User: What surface does this nanobody cover on its target, a DUF2949 domain-containing protein from Cyanophyceae?

Target sequence: MGRSSYSQFIRFLQEDLAISASSIDLAERVCGSFGIRNRESDPMPLPMVLWQYGLVTIQQLERIFDWLETA

Starting nanobody: QVQLQESGGGLVQAGGSLRLSCAASERLSRRSVMGWFRQGPGKEREFAAAITLRGGTTYYADSVKGRFTISRDNDKNTVYLQMNSLKPDDTAVYYCAAILWDGPSWIRGRQFYVYWGQGTQVTVSS

Computed backbone of the complex, before any changes:
Amino acid sequence: MGRSSYSQFIRFLQEDLAISASSIDLAERVCGSFGIRNRESDPMPLPMVLWQYGLVTIQQLERIFDWLETA
Amino acid sequence: QVQLQESGGGLVQAGGSLRLSCAASERLSRRSVMGWFRQGPGKEREFAAAITLRGGTTYYADSVKGRFTISRDNDKNTVYLQMNSLKPDDTAVYYCAAILWDGPSWIRGRQFYVYWGQGTQVTVSS
Repeated sequence: MGRSSYSQFIRFLQEDLAISASSIDLAERVCGSFGIRNRESDPMPLPMVLWQYGLVTIQQLERIFDWLETA
Repeated sequence: QVQLQESGGGLVQAGGSLRLSCAASERLSRRSVMGWFRQGPGKEREFAAAITLRGGTTYYADSVKGRFTISRDNDKNTVYLQMNSLKPDDTAVYYCAAILWDGPSWIRGRQFYVYWGQGTQVTVSS
């Protein structure tokens, strides 16, 4: 995901889904702390970290992946 | 919210065949993956097979490769697991499950599956 697309994605999380900046910051630190980006060029793991840490509902997770597919 | 419903489980003699179905209550995104996990008596739930909804790429656990075939009917939001040459060790509750993104390194990982069915019992008698 390019840098401008990442900024758009973060705005979507905050503005459309009302996910707090602190939740996003936590998920970003977890992604960076483990160095995990899915070893075989899988897309960003941020949505799955948000899900695994209970920071999004299943409905929000669905909207996230819909956004990623169509963005 | 998406719900997964398995069907087709039952009792079958060793060497026999059985076909499982899993219907999703609504269309999943095209980047989704649907698959099957199984949990035998006293065992952990383990990956069995999966198919990507985009492209139809299939994945199998070594223990079922060559005997099980996963397929899909996207128009019916349904996947099928054809199980041939069944053995007593195939006895398990079979769970349909889905991921919302078809990352290759996620396919076999139980932790990435966000939708789960209630399970259907398959019993293979000797």

Reply: It covers a largely hydrophobic helical patch, including the target's M48, W51, I58, L61 and F65, along with acidic E62 and E69 and a neighbouring loop carrying D42 and P45. CDR3 supplies most of the contact, while CDR1 reaches E69. All structures and binding effects described here are computed, not measured.

Numbering is sequential along each chain, with no antibody scheme. Each design is compared with the reference, the best so far, which is initially the starting nanobody.

User: What does L53R in CDR2 do?

Reply: Predicted affinity is essentially unchanged, so the reference stays. Neither leucine nor arginine keeps a steady contact with the target, which probably leaves the new charge with nothing to act on.

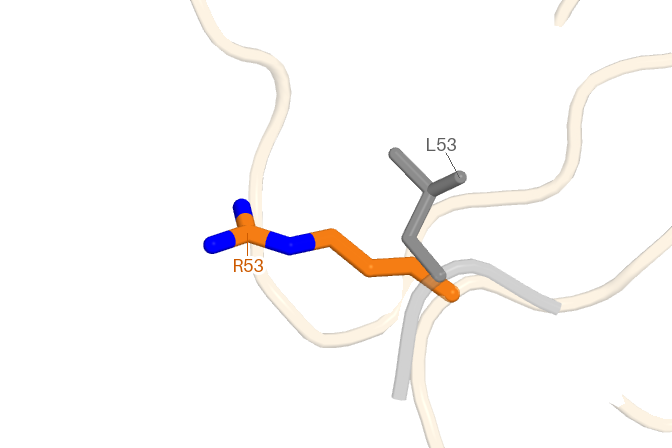
L53R has no target residue close enough to draw; in all close-ups the old side chain is gray, the new one orange and target residues blue. Only one of the repeated predictions is pictured each time, with dashes for its possible hydrogen bonds; the description keeps to bonds found in a majority of the models.

User: How about R31G in CDR1 with P104E in CDR3?

Reply: The pair comes out behind in the prediction and is dropped. In the reference, R31 rests against the target's E69, and P104 grazes its D42. The mutant has no reliable pose, so any explanation is an inference: glycine removes a side chain from E69, while glutamate brings negative charge near D42 and relaxes proline's constraint on the loop. Either mutation could be responsible.

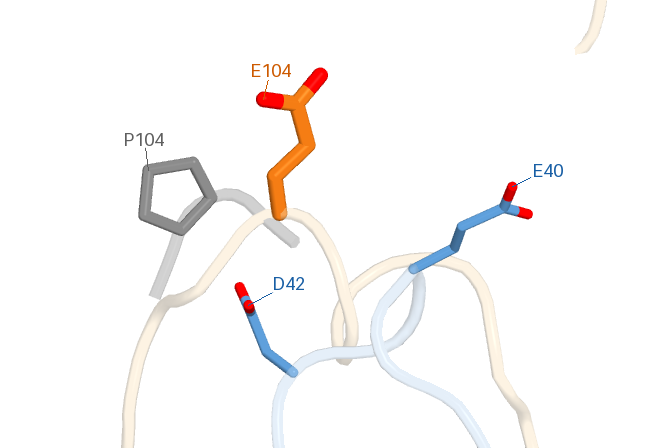
P104E is shown with the target's E40 and D42.

User: What happens with L100H in CDR3?

Reply: Predicted affinity decreases sharply, and leucine stays. L100 lies against the target's L61, E62 and F65, whereas the histidine design cannot be placed with confidence. A flat, polar ring is plausibly a poor substitute for an aliphatic side chain beside L61 and F65.

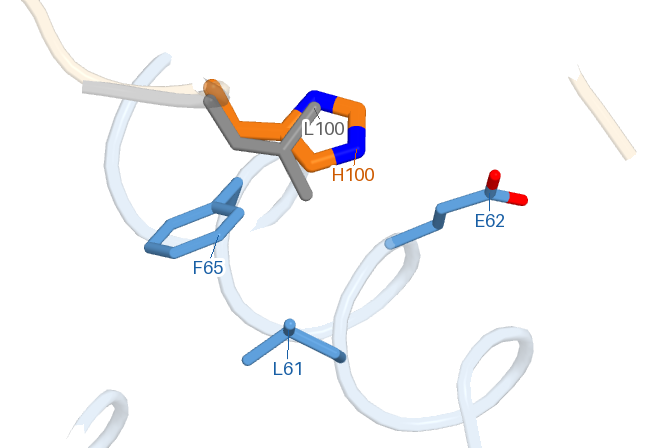
L100H is shown with the target's L61, E62 and F65.

User: And R30Y in CDR1?

Reply: That gives a large predicted loss and is not kept. The binder's R30 lies against the target's E69 and forms a salt bridge with it. Tyrosine cannot supply that charge pairing, and its bulky ring may fit poorly, but without a dependable pose the cause remains uncertain.

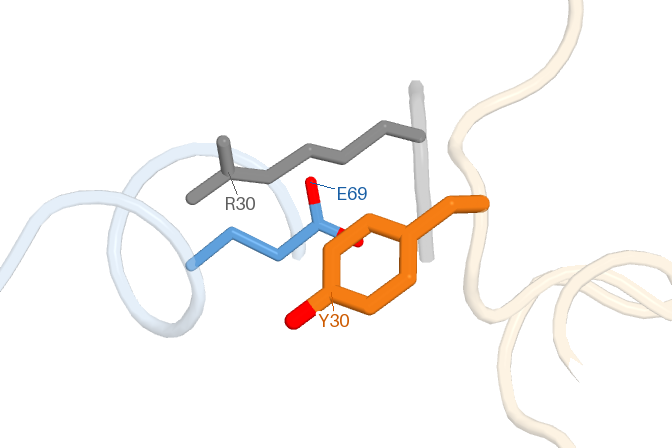
R30Y is shown with the target's E69.

User: What does L100Q give?

Reply: The modelled interaction gets much weaker, so the reference holds. No trustworthy pose emerges to replace leucine's contacts with the target's L61, E62 and F65. Glutamine is flexible and fairly close to leucine in size, so its result, together with histidine's, suggests that polar groups are unwelcome here.

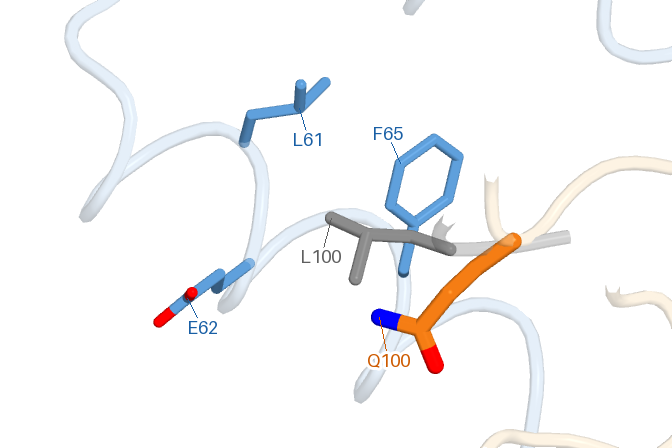
L100Q is shown with the target's L61, E62 and F65.

User: What about R30H combined with G103Y in CDR3?

Reply: This design comes out level in the prediction and is not adopted. H30 still touches the target's E69, with a hydrogen bond replacing the salt bridge. Y103 settles against the target's P43 and M44, where glycine has no steady contact. The mutations could each be neutral or could offset one another. In this combination, at least, the salt bridge appears dispensable.

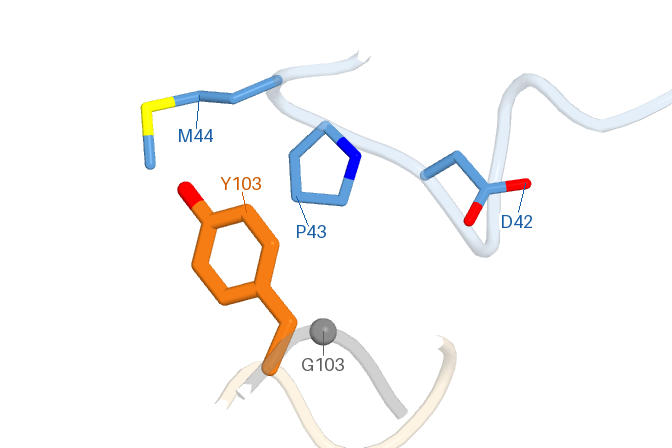
G103Y is shown with the target's D42, P43 and M44.

User: How does S105T/F112E in CDR3 fare?

Reply: Predicted affinity decreases, and neither mutation is kept. S105 sits against the target's D42 and hydrogen-bonds to it, including through the backbone, while F112 covers the target's M48. The new pose is uncertain. Threonine retains a hydroxyl but adds a methyl that could crowd the site, and glutamate puts charge where a hydrophobic ring meets methionine. Their effects cannot be separated.

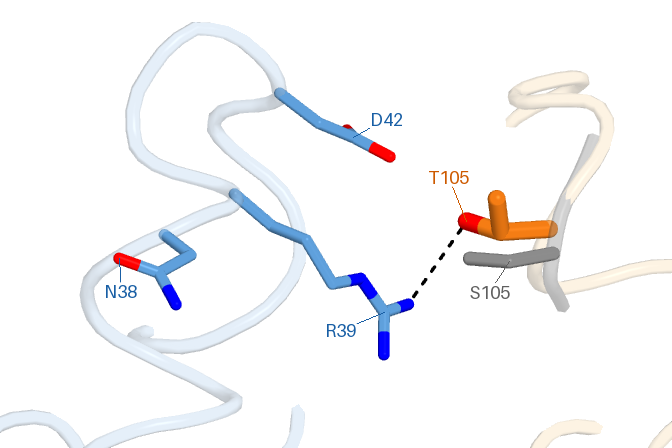
S105T is shown with the target's N38, R39 and D42.

User: And if G103Y is paired with V114F, also in CDR3?

Reply: The design falls far behind in the prediction and is set aside. V114 nestles among the target's W51, I58 and L61, G103 has no lasting contact, and the mutant yields no convincing pose. Phenylalanine may be too large for valine's space. Since G103Y is tolerated alongside R30H, V114F is the likelier cause, though it is not tested alone.

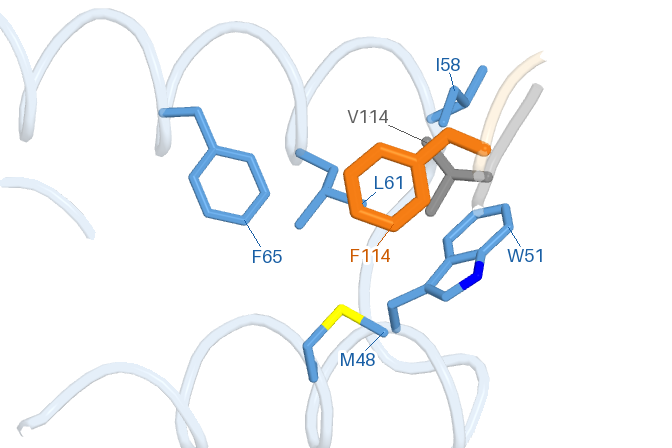
V114F is shown with the target's M48, W51, I58, L61 and F65.

User: What does Y115R in CDR3 do?

Reply: It brings a large predicted loss, so tyrosine remains. Y115 lies against the target's I58 and E62 and hydrogen-bonds to E62. Arginine could in principle pair with that glutamate, yet the design has no reliable placement. The site probably suits tyrosine's combination of a ring for packing and a hydroxyl for hydrogen bonding.

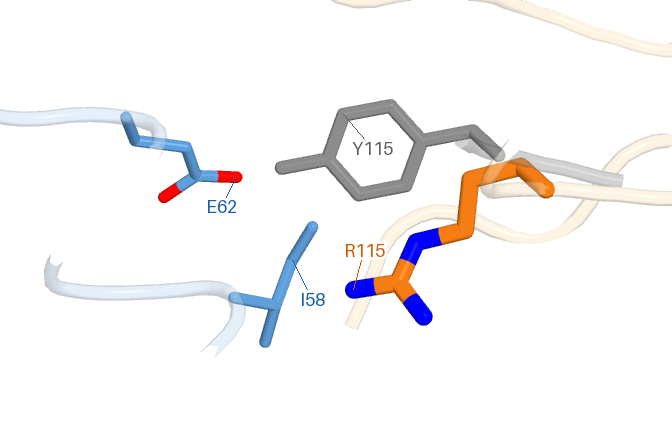
Y115R is shown with the target's I58 and E62.

User: What about G103D?

Reply: Predicted affinity increases, and this design becomes the reference. Neither glycine nor aspartate contacts the target steadily, and the binder's S105 actually loses a hydrogen bond to the target's D42, so the contacts do not explain the gain. Replacing a flexible glycine might favor a useful CDR3 shape, but that is conjecture.

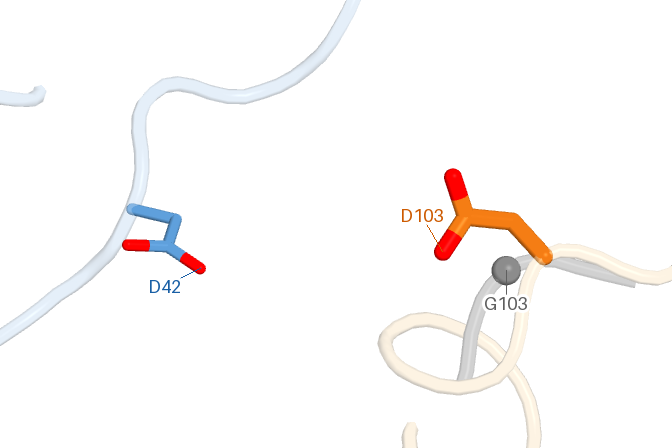
G103D is shown with the target's D42.

User: With G103D in place, how does W101Y in CDR3 compare?

Reply: The modelled interaction becomes much weaker, and tryptophan is retained. W101 spans the target's F65, L68 and E69, while tyrosine reaches only F65. Being aromatic is apparently not enough: the larger double ring seems necessary to cover this stretch of helix.

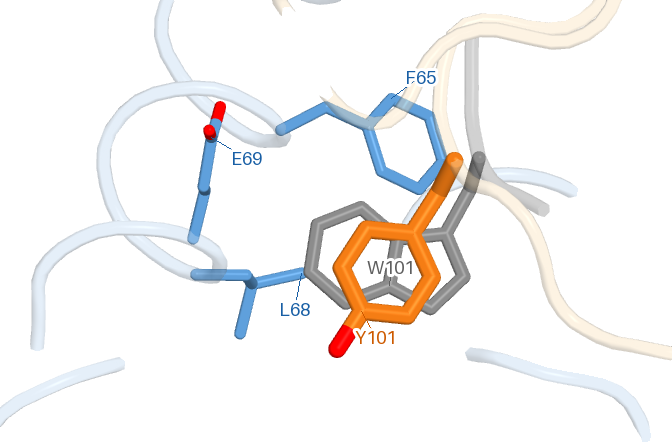
W101Y is shown with the target's F65, L68 and E69.

User: What is the effect of L100I?

Reply: It comes out behind in the prediction, leaving the reference as it is. Isoleucine touches the same target residues, L61, E62 and F65, but the binder's R30 no longer packs against the target's E69. Branching closer to the backbone may shift the fit. Taken with histidine and glutamine, this suggests that position 100 depends on both hydrophobicity and leucine's shape.

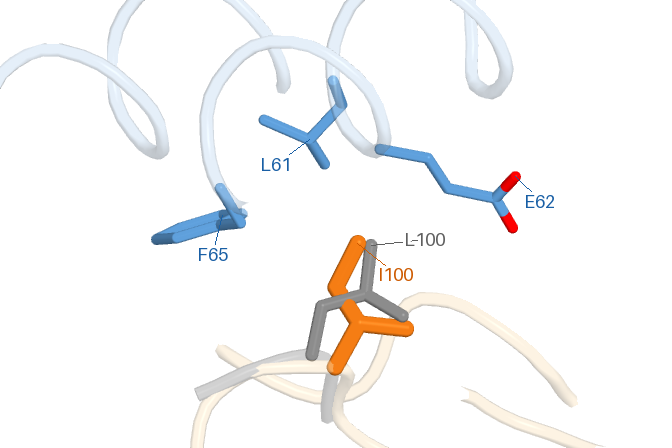
L100I is shown with the target's L61, E62 and F65.

User: And V114P/Y115V?

Reply: Predicted affinity decreases steeply, and the pair is discarded. P114 keeps valine's contacts with the target's W51, I58 and L61. V115, however, only brushes I58 and lacks tyrosine's hydrogen bond to E62. That points toward position 115, in line with Y115R, although proline's restriction of the backbone may also contribute.

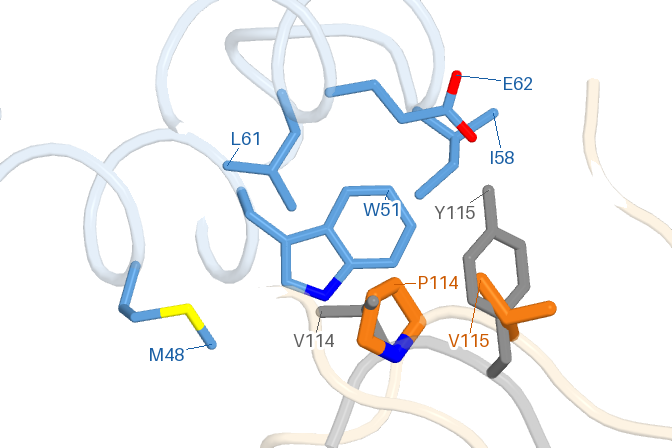
V114P/Y115V is shown with the target's M48, W51, I58, L61 and E62.

User: What happens with I99A in CDR3?

Reply: The result is a predicted gain, so I99A joins G103D in the reference. Neither residue at position 99 has a steady target contact, leaving no direct explanation. A smaller side chain might let the neighbouring L100 and W101 settle more favorably.

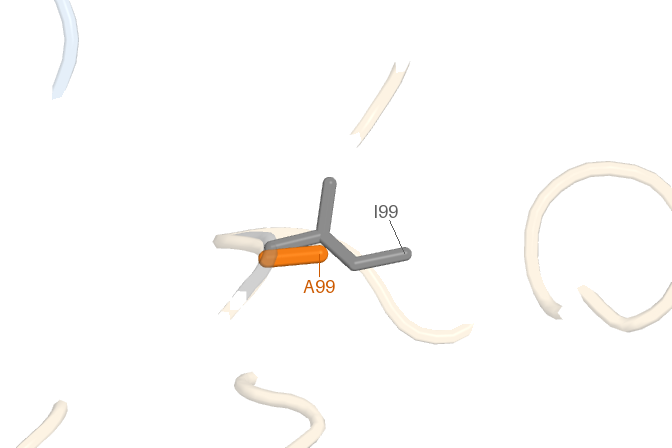
I99A is shown, with no target residue close enough to draw.

User: How about R108S/G109S in CDR3?

Reply: The modelled interaction gets stronger, and both mutations enter the reference. Position 108 has no steady target contact before or after, and S109 only skims the target's N38, where glycine has no lasting contact.

The larger changes lie nearby. The binder's S105 gains a backbone hydrogen bond to N38, and both packs against and hydrogen-bonds to D42, while the binder's W106 loses contact with the target's M48 and F65. This suggests that CDR3 resettles toward the target's loop, though neither serine can be credited individually.

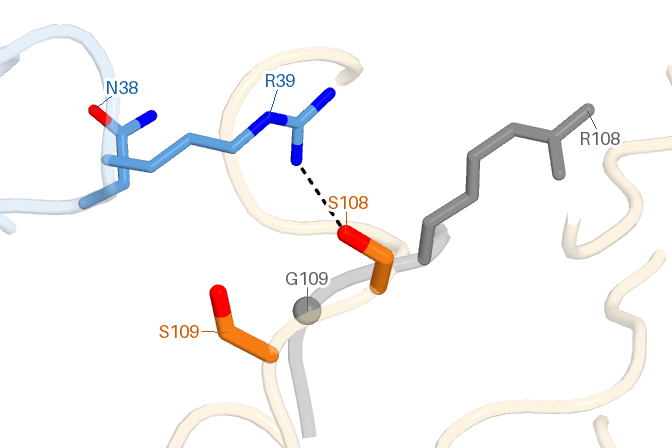
R108S/G109S is shown with the target's N38 and R39.

User: What does F112M do?

Reply: It lands far behind in the prediction, so phenylalanine stays. Methionine still touches the target's P45 and M48, as F112 does in the reference, but the binder's S105 loses its hydrogen bonds to N38 and D42 and its packing against D42. The rigid ring may brace CDR3 in a way that a flexible chain cannot.

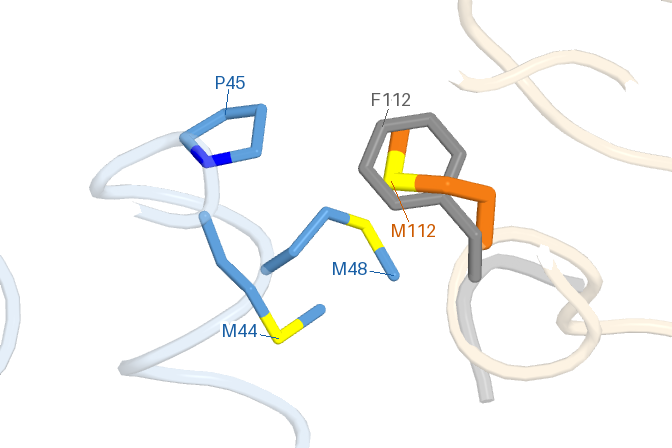
F112M is shown with the target's M44, P45 and M48.

User: Which design is best overall?

Reply: I99A/G103D/R108S/G109S, which is far ahead of the starting nanobody in the prediction and has a confidently modelled interface.

Final nanobody: QVQLQESGGGLVQAGGSLRLSCAASERLSRRSVMGWFRQGPGKEREFAAAITLRGGTTYYADSVKGRFTISRDNDKNTVYLQMNSLKPDDTAVYYCAAALWDDPSWISSRQFYVYWGQGTQVTVSS

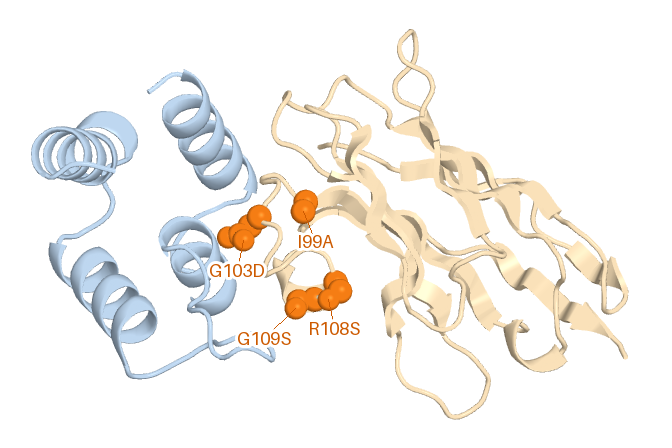
The final complex shows the target in pale blue, the binder in pale orange and the side chains that differ from the start as orange spheres.

User: So what does this target want from a binder?

Reply: On the helices, the predictions favor closely fitted hydrophobic side chains. The binder's L100 meets the target's L61, E62 and F65, and the broad ring of W101 covers F65, L68 and E69. Compact V114 sits against M48, W51 and I58, while Y115 combines packing on I58 with a hydrogen bond to E62. From CDR1, R31 rests against E69.

Around the target's loop, they favor a small polar residue flanked by aromatic cover. The binder's S105 hydrogen-bonds to N38 and D42, W106 spreads over I36 to N38 and P43 to P45, and F112 lies on P45 and M48. The binder's Q111 touches M44 and makes a backbone hydrogen bond to Q52.

The predictions argue against polar residues or isoleucine at binder position 100, a smaller ring at 101, losing the ring at 112 or 115, tyrosine at 30 and, less certainly, extra bulk at 114. They favor keeping the main contact residues and varying the CDR3 positions around them, since every retained mutation lies at a position with little or no direct target contact.